# Shaping a minibinder for an anti-sigma factor antagonist

The target is the anti-sigma factor antagonist of Actinomadura viridis.

Target sequence: MTTTSEHPVRRPPVSGFPRGPSSSARLSVTVRRQGGWTVLVMRGELDLGTVEVLEDTFAEQLMDARSRGDRPALALEMSRLKFCDSSGLNALLRSWKAIQAAEGRLVLIAPARQPARLLRTTGLDRRLPIRSEPPDVLAGR

Starting binder sequence: SSEPSEGETEEEQRRRYERMREEFKRRVPDYGPDSPEARRRAREALREFGVNPDDEGLANILLYLAFN

A model of the two together, with the target as the first chain:
Amino acid sequence: MTTTSEHPVRRPPVSGFPRGPSSSARLSVTVRRQGGWTVLVMRGELDLGTVEVLEDTFAEQLMDARSRGDRPALALEMSRLKFCDSSGLNALLRSWKAIQAAEGRLVLIAPARQPARLLRTTGLDRRLPIRSEPPDVLAGR
Amino acid sequence: SSEPSEGETEEEQRRRYERMREEFKRRVPDYGPDSPEARRRAREALREFGVNPDDEGLANILLYLAFN
């Protein structure tokens, strides 16, 4: 079992093609490892125009865990996600379904005010695990 | 996209989503959430609640919640 990267793994920009200010700047997802968890730190807005940033990163980390023979354990850090709409919630739901199918674990961490409200009002907060801090931070600090 | 928020409190929005979930559950019996019949009835329910019936994200969420 090799969680070989204790380094935060940022998605490197394409060479000579950093994200265009409007499209890439609206959502960034940075990968970090904390204990046995891979943490996707989200910043910006999750909507129809940006869901692929989350979904591509999520799928990549899920496949990496599976290729190492690991039971996937992914966390979405959402304290800096300023906005989420129904398309964004659907992307979270798709991620949840994908990792459940892989027999992995998913937690949502510290959703900011607006995404937290949408999770509460739709009722998704009762189906998806939400925590204030990553599990390994709380348990193995 | 799926709803105006002017004047609607969080509690009013939560109750509206609850009514939508219950209506989805009533309209989509034991077909399962992925059946073509379930999706057709979900679109009809969205239309009746005054939301975009082509909001596939919202439809997927409400179908999931109705059966899970």

All structures here are computer predictions, and the outcomes are calculated from their interfaces rather than measured.

## The aromatic side chains

The first design, Y17F+Y64W, is a far better predicted binder than the start. In binder helix 1, F17 keeps contact with target T122 but leaves T121. In helix 3, W64 gives up tyrosine's packing and hydrogen bond with target W96, retains L93, K97 and R127, and reaches L124. The broader indole may suit this largely nonpolar patch, although neither replacement can be credited alone. Both pass into the running best.

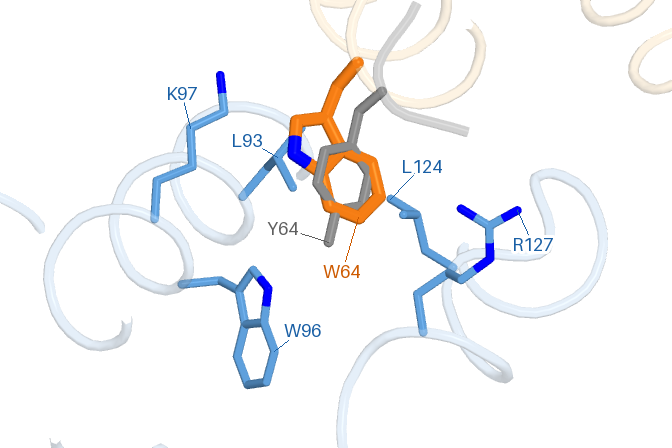
Y64W beside target L93, W96, K97, L124 and R127, with the old side chain gray, the new one orange and target residues blue. The close-ups each come from a single predicted structure, whose polar contacts are dashed; a bond that most other predictions lack is treated as absent in the text.

## Around target R117 and S86

E10D+G57A ranks worse than the running best. In binder helix 1, E10 lies against target R117 and T121 and forms a salt bridge with R120; the shorter aspartate pairs with R117 instead. In helix 3, A57 presses on target S86 and N90, which glycine only grazes, and binder D55 loses its hydrogen bond to S86. Either disturbance could be responsible.

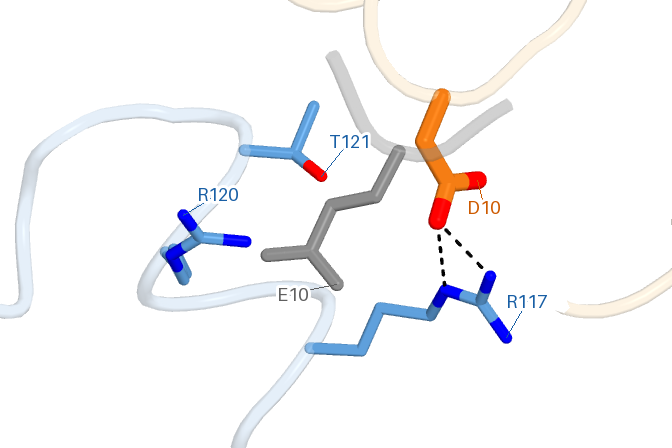
E10D with target R117, R120 and T121.

Q13L+G57A brings a predicted loss. Leucine at binder position 13, in helix 1, preserves contact with target T121 but cannot make glutamine's hydrogen bond to R117. The methyl of A57 settles against target S86, S87 and N90, so added contact does not guarantee improvement.

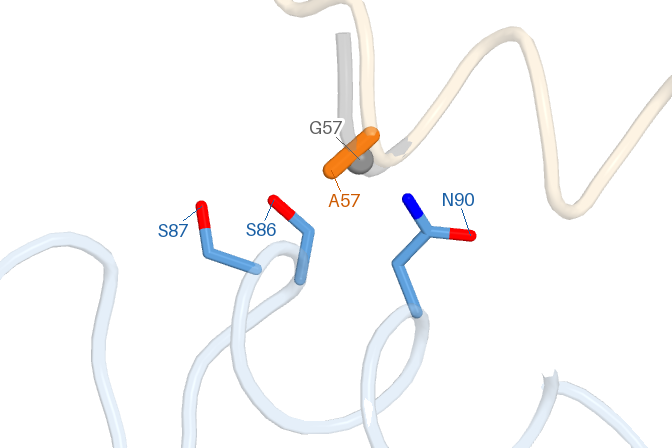
G57A with target S86, S87 and N90.

With F49H+G57A, the design is a poorer predicted binder. Position 49, in binder helix 2, has no consistent target partner with either side chain, while A57 again meets target S86, S87 and N90. G57A is common to these three losses, suggesting that this spot has little room for a side chain, though it is never tested alone. G57 stays.

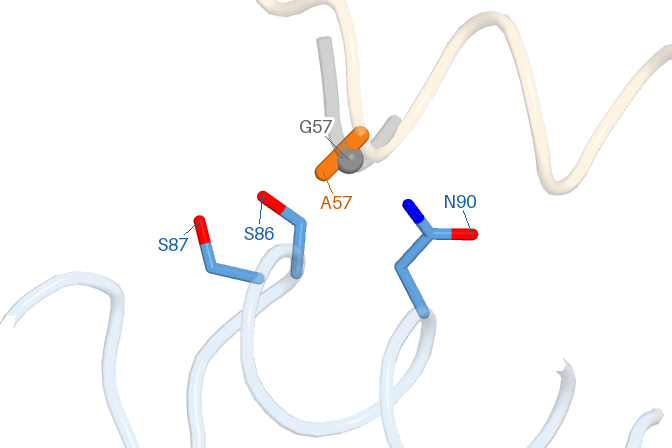
G57A, here made alongside F49H, near target S86, S87 and N90.

## The contact faces of helices 1 and 3

N60Q+W64L produces a large predicted loss. In binder helix 3, N60 rests against target N90, whereas the longer glutamine scarcely reaches it. L64 holds target L93 and K97 but loses L124 and R127. Binder L65 picks up L124, yet this apparently cannot offset the reduced coverage at the two replaced positions.

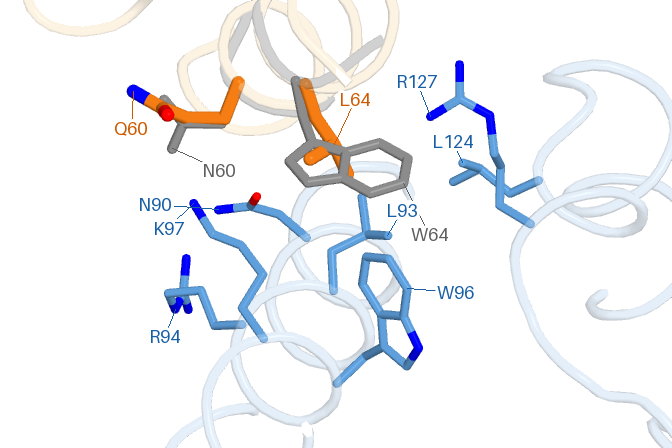
N60Q+W64L with target N90, L93, R94, W96, K97, L124 and R127.

The design carrying E10P+Q13R ranks worse. Neither new residue engages the target consistently, so the salt bridge to target R120, the hydrogen bond to R117 and both residues' packing against T121 disappear. Proline may also disturb helix 1, and the added positive charge seems ill suited to an arginine-rich surface.

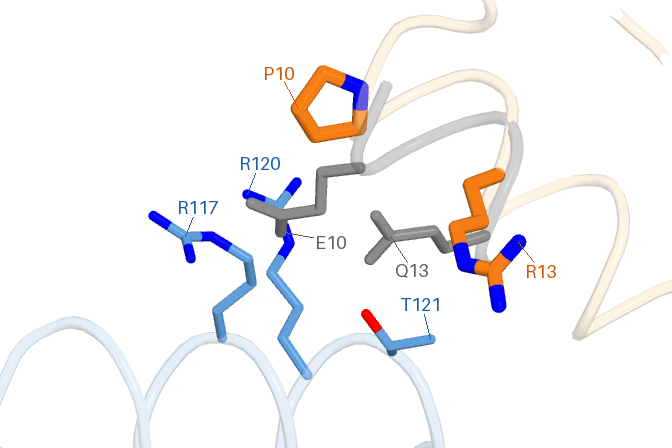
E10P+Q13R with target R117, R120 and T121.

E10L+I61V gives a poorer predicted binder. L10 still touches target R117 but has no charge to pair with R120. In binder helix 3, the smaller V61 keeps target L89 and trades S86 and N90 for L124. All three designs replacing E10 lose its salt bridge to R120, which hints that glutamate's charge and reach both matter.

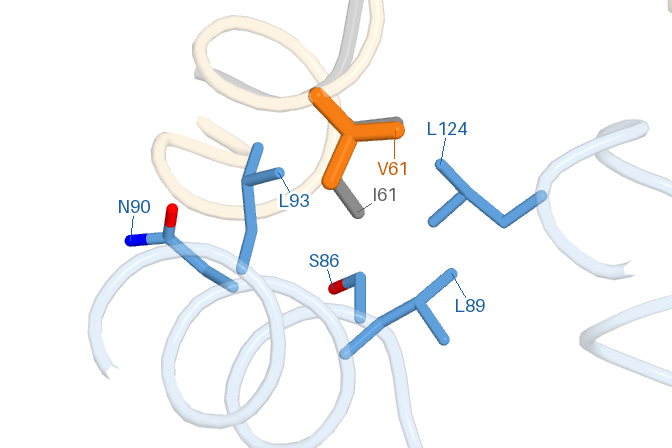
I61V with target S86, L89, N90, L93 and L124.

## Around target T121 and T122

R14Q+F17Y ranks far worse. In binder helix 1, position 14 moves from target T121 to R120, where glutamine hydrogen-bonds to the backbone. Y17 contacts target T121 instead of T122, and binder E10 and Q13 both lose T121. The helix appears to settle differently, with new contacts from binder R21 failing to compensate.

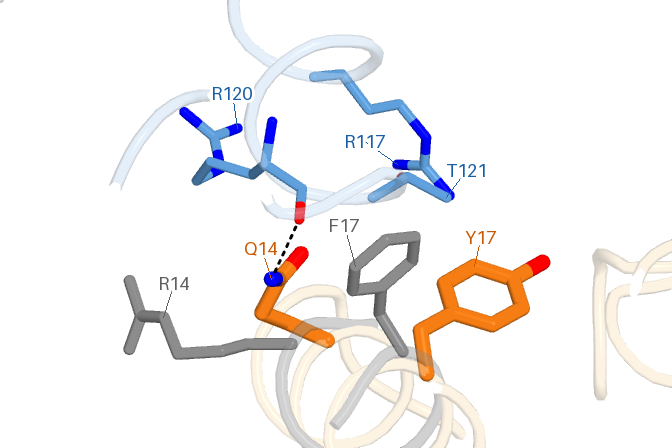
R14Q+F17Y near target R117, R120 and T121, with the old binder laid onto the new pose.

A large predicted loss follows from E3Q+F17Y. In the binder's N-terminal loop, neutral Q3 forfeits the salt bridge between E3 and target R117. Y17 touches target T121 as well as T122, but its hydroxyl makes no hydrogen bond to the target. Both the missing charge and an unpartnered polar group are plausible costs.

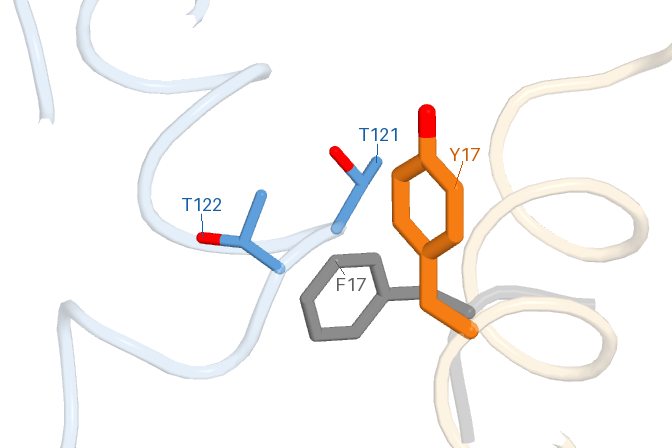
F17Y with target T121 and T122.

Q13L+R21L yields a predicted gain and becomes the running best. L13 stays against target T121 while surrendering the hydrogen bond to R117. Farther along binder helix 1, R21 sits near the similarly charged target R127, whereas L21 has no lasting target contact. Relief of that repulsion is a reasonable explanation. Q13L ranks worse when paired with G57A, so its own contribution is uncertain.

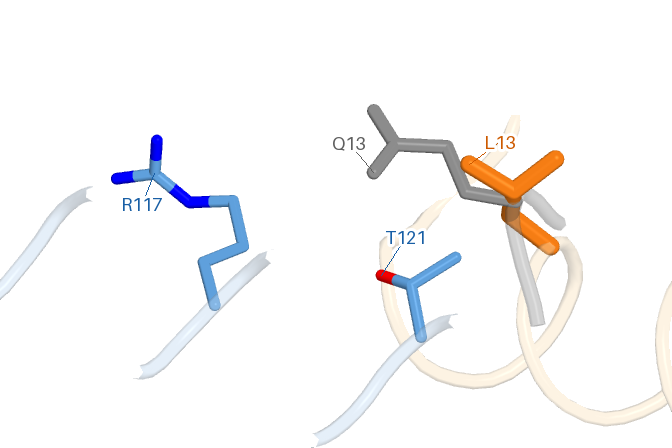
Q13L with target R117 and T121.

## The binder's loops and helical contacts

S2P+N68S makes a better predicted binder, and both replacements are carried forward. In the N-terminal loop, S2 has no regular partner, but proline's nonpolar ring lies against target L118 and T121. Binder S1 gains a hydrogen bond to the backbone of target S86, and binder F17 adds contact with T121. At the C terminus, where N68 only brushes target R127, S68 makes a backbone hydrogen bond to it. Better anchoring of either end could explain the gain.

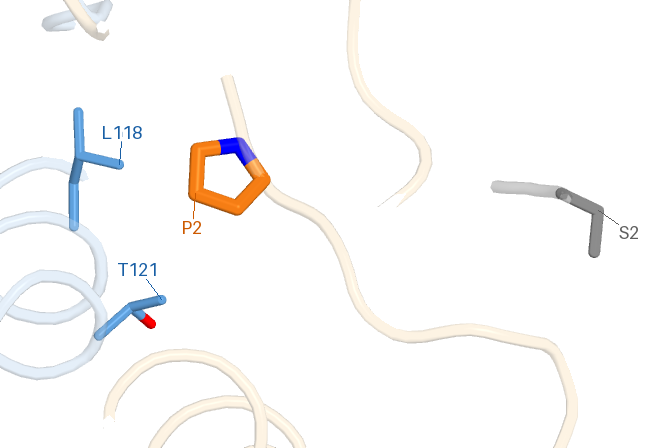
S2P near target L118 and T121, with the old binder laid onto the new pose.

N60Y+I61L ranks far worse than the new running best. Before the change, binder N60 contacts target N90, and I61 fits against target L89, N90 and L124. Afterward, the prediction cannot place the binder reliably, so the contacts offer no explanation.

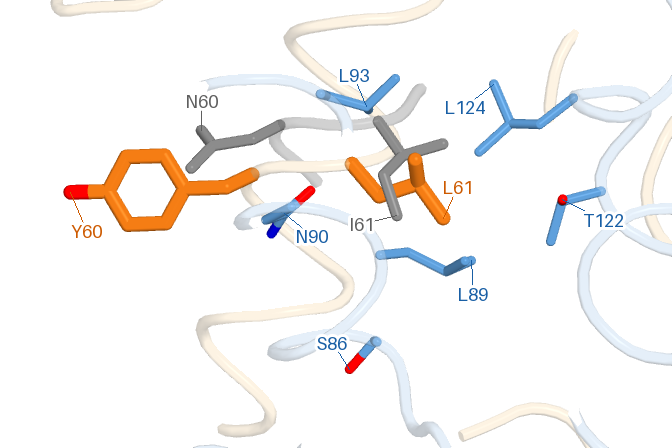
N60Y+I61L with target S86, L89, N90, L93, T122 and L124.

For F17Y+N60D, the predicted loss is large. Y17 retains phenylalanine's partners, target T121 and T122, and D60 even adds a hydrogen bond to target N90, while binder P2 loses target L118. These modest shifts explain little. Partly burying a new hydroxyl or carboxylate may cost more in lost hydration than the hydrogen bond repays.

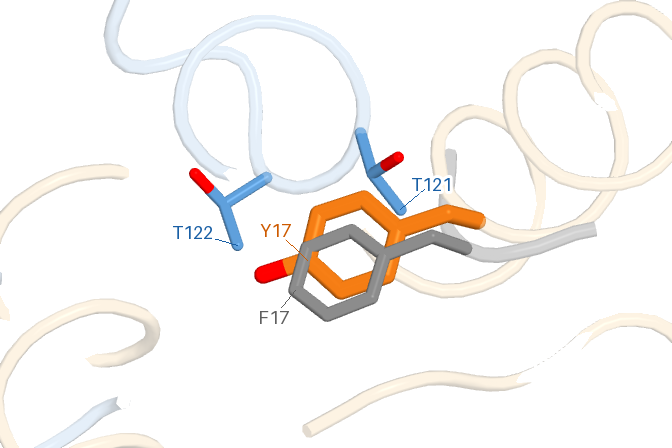
F17Y, here made alongside N60D, near target T121 and T122.

S1E+N60Q is a poorer predicted binder. E1 loses serine's hydrogen bond to the backbone of target S86 and lies against D85, where the like charges probably repel. Q60 maintains contact with target N90, though nearby binder I61 shifts from target L124 to L93, so either replacement may contribute.

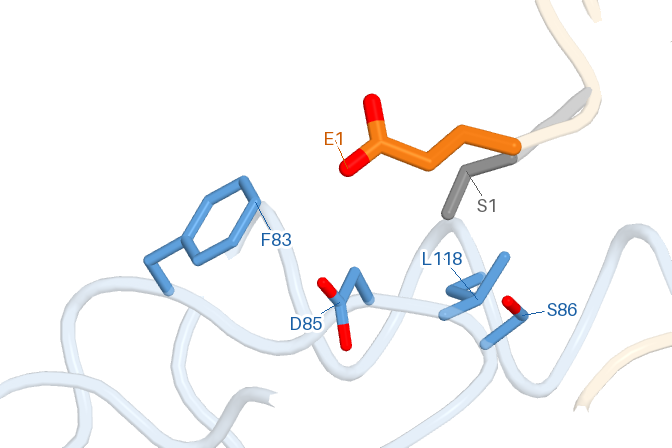
S1E with target F83, D85, S86 and L118.

F17Y+W64Y, which restores both starting tyrosines, ranks worse. Y64 covers the same target residues as tryptophan and recovers the hydrogen bond to target W96. However, Y17 loses target T121, binder P2 leaves target L118, and binder S68 loses its hydrogen bond to target R127. The loss is smaller than in the other F17Y designs, suggesting that tyrosine is tolerable at position 64.

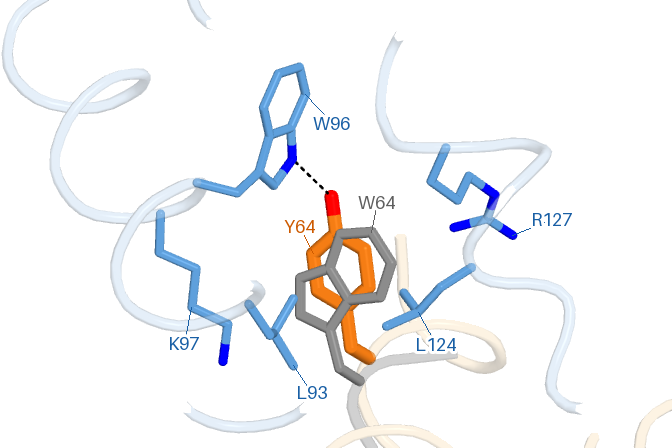
W64Y with target L93, W96, K97, L124 and R127.

L13H+W64F results in a far poorer predicted binder. H13 keeps leucine's contact with target T121 but is more polar. The smaller ring of F64 retains target L93, L124 and R127 while exchanging K97 for W96. Binder S1 and P2 also lose their respective contacts with target S86 and T121, so a loosened N terminus may share the blame.

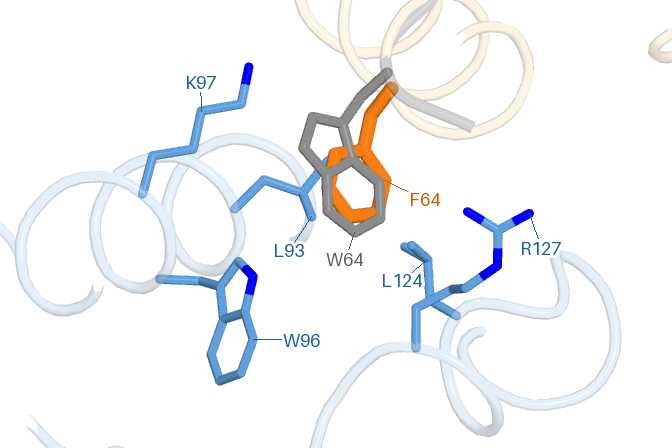
W64F with target L93, W96, K97, L124 and R127.

L13H+D55L leads to a large predicted loss. H13 adds a hydrogen bond to target T121, but in the binder loop before helix 3, L55 loses aspartate's hydrogen bond to target S86 and finds no other partner. The N terminus also rearranges: binder P2 abandons target L118 and T121, and binder E3 approaches the like charge of target D85. Because L13H appears in the preceding loss too, D55L need not be the sole cause.

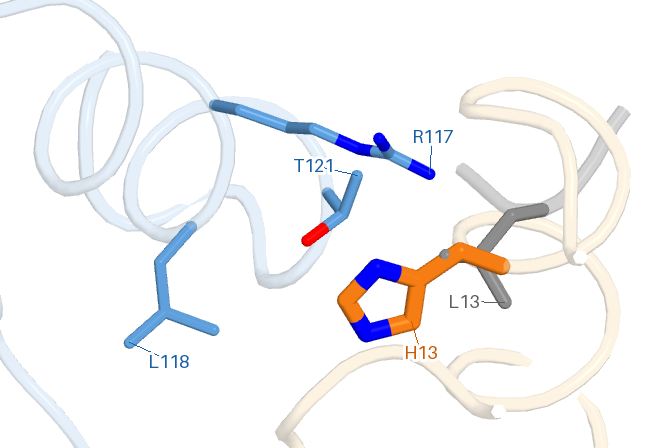
L13H with target R117, L118 and T121.

## The interface as a whole

The best design overall combines Y17F+Y64W, Q13L+R21L and S2P+N68S. It ranks far better than the start, and its interface is predicted with confidence.

Final binder sequence: SPEPSEGETEEELRRRFERMLEEFKRRVPDYGPDSPEARRRAREALREFGVNPDDEGLANILLWLAFS

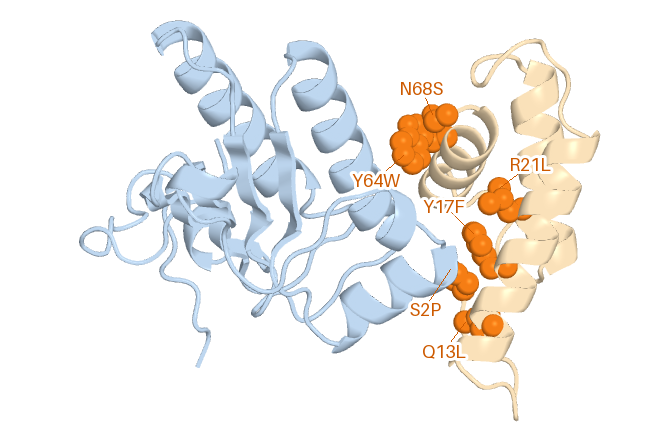
The final complex, with the target pale blue, the binder pale orange and side chains that differ from the start as orange spheres.

Since the replacements come in pairs, preferences at single positions remain inferences. In binder helix 3, the predictions favor a broad aromatic, W64, against target L93, K97, L124 and R127. Beside it, they favor branched, nonpolar I61 on target L89 and L124, the short amide N60 on target N90, and glycine at position 57. In helix 1, nonpolar F17 suits target T121 and T122, with L13 alongside, acidic E10 near target R117 and an uncharged residue at position 21.

In the binder's loops, the predictions favor P2 against target L118 and T121, with hydrogen bonds from S1 and D55 to target S86 and from the S68 backbone to target R127. They disfavor designs with tyrosine at binder position 17, histidine at 13, alanine at 57 or a smaller side chain at 64, as well as an acidic N-terminal residue beside target D85.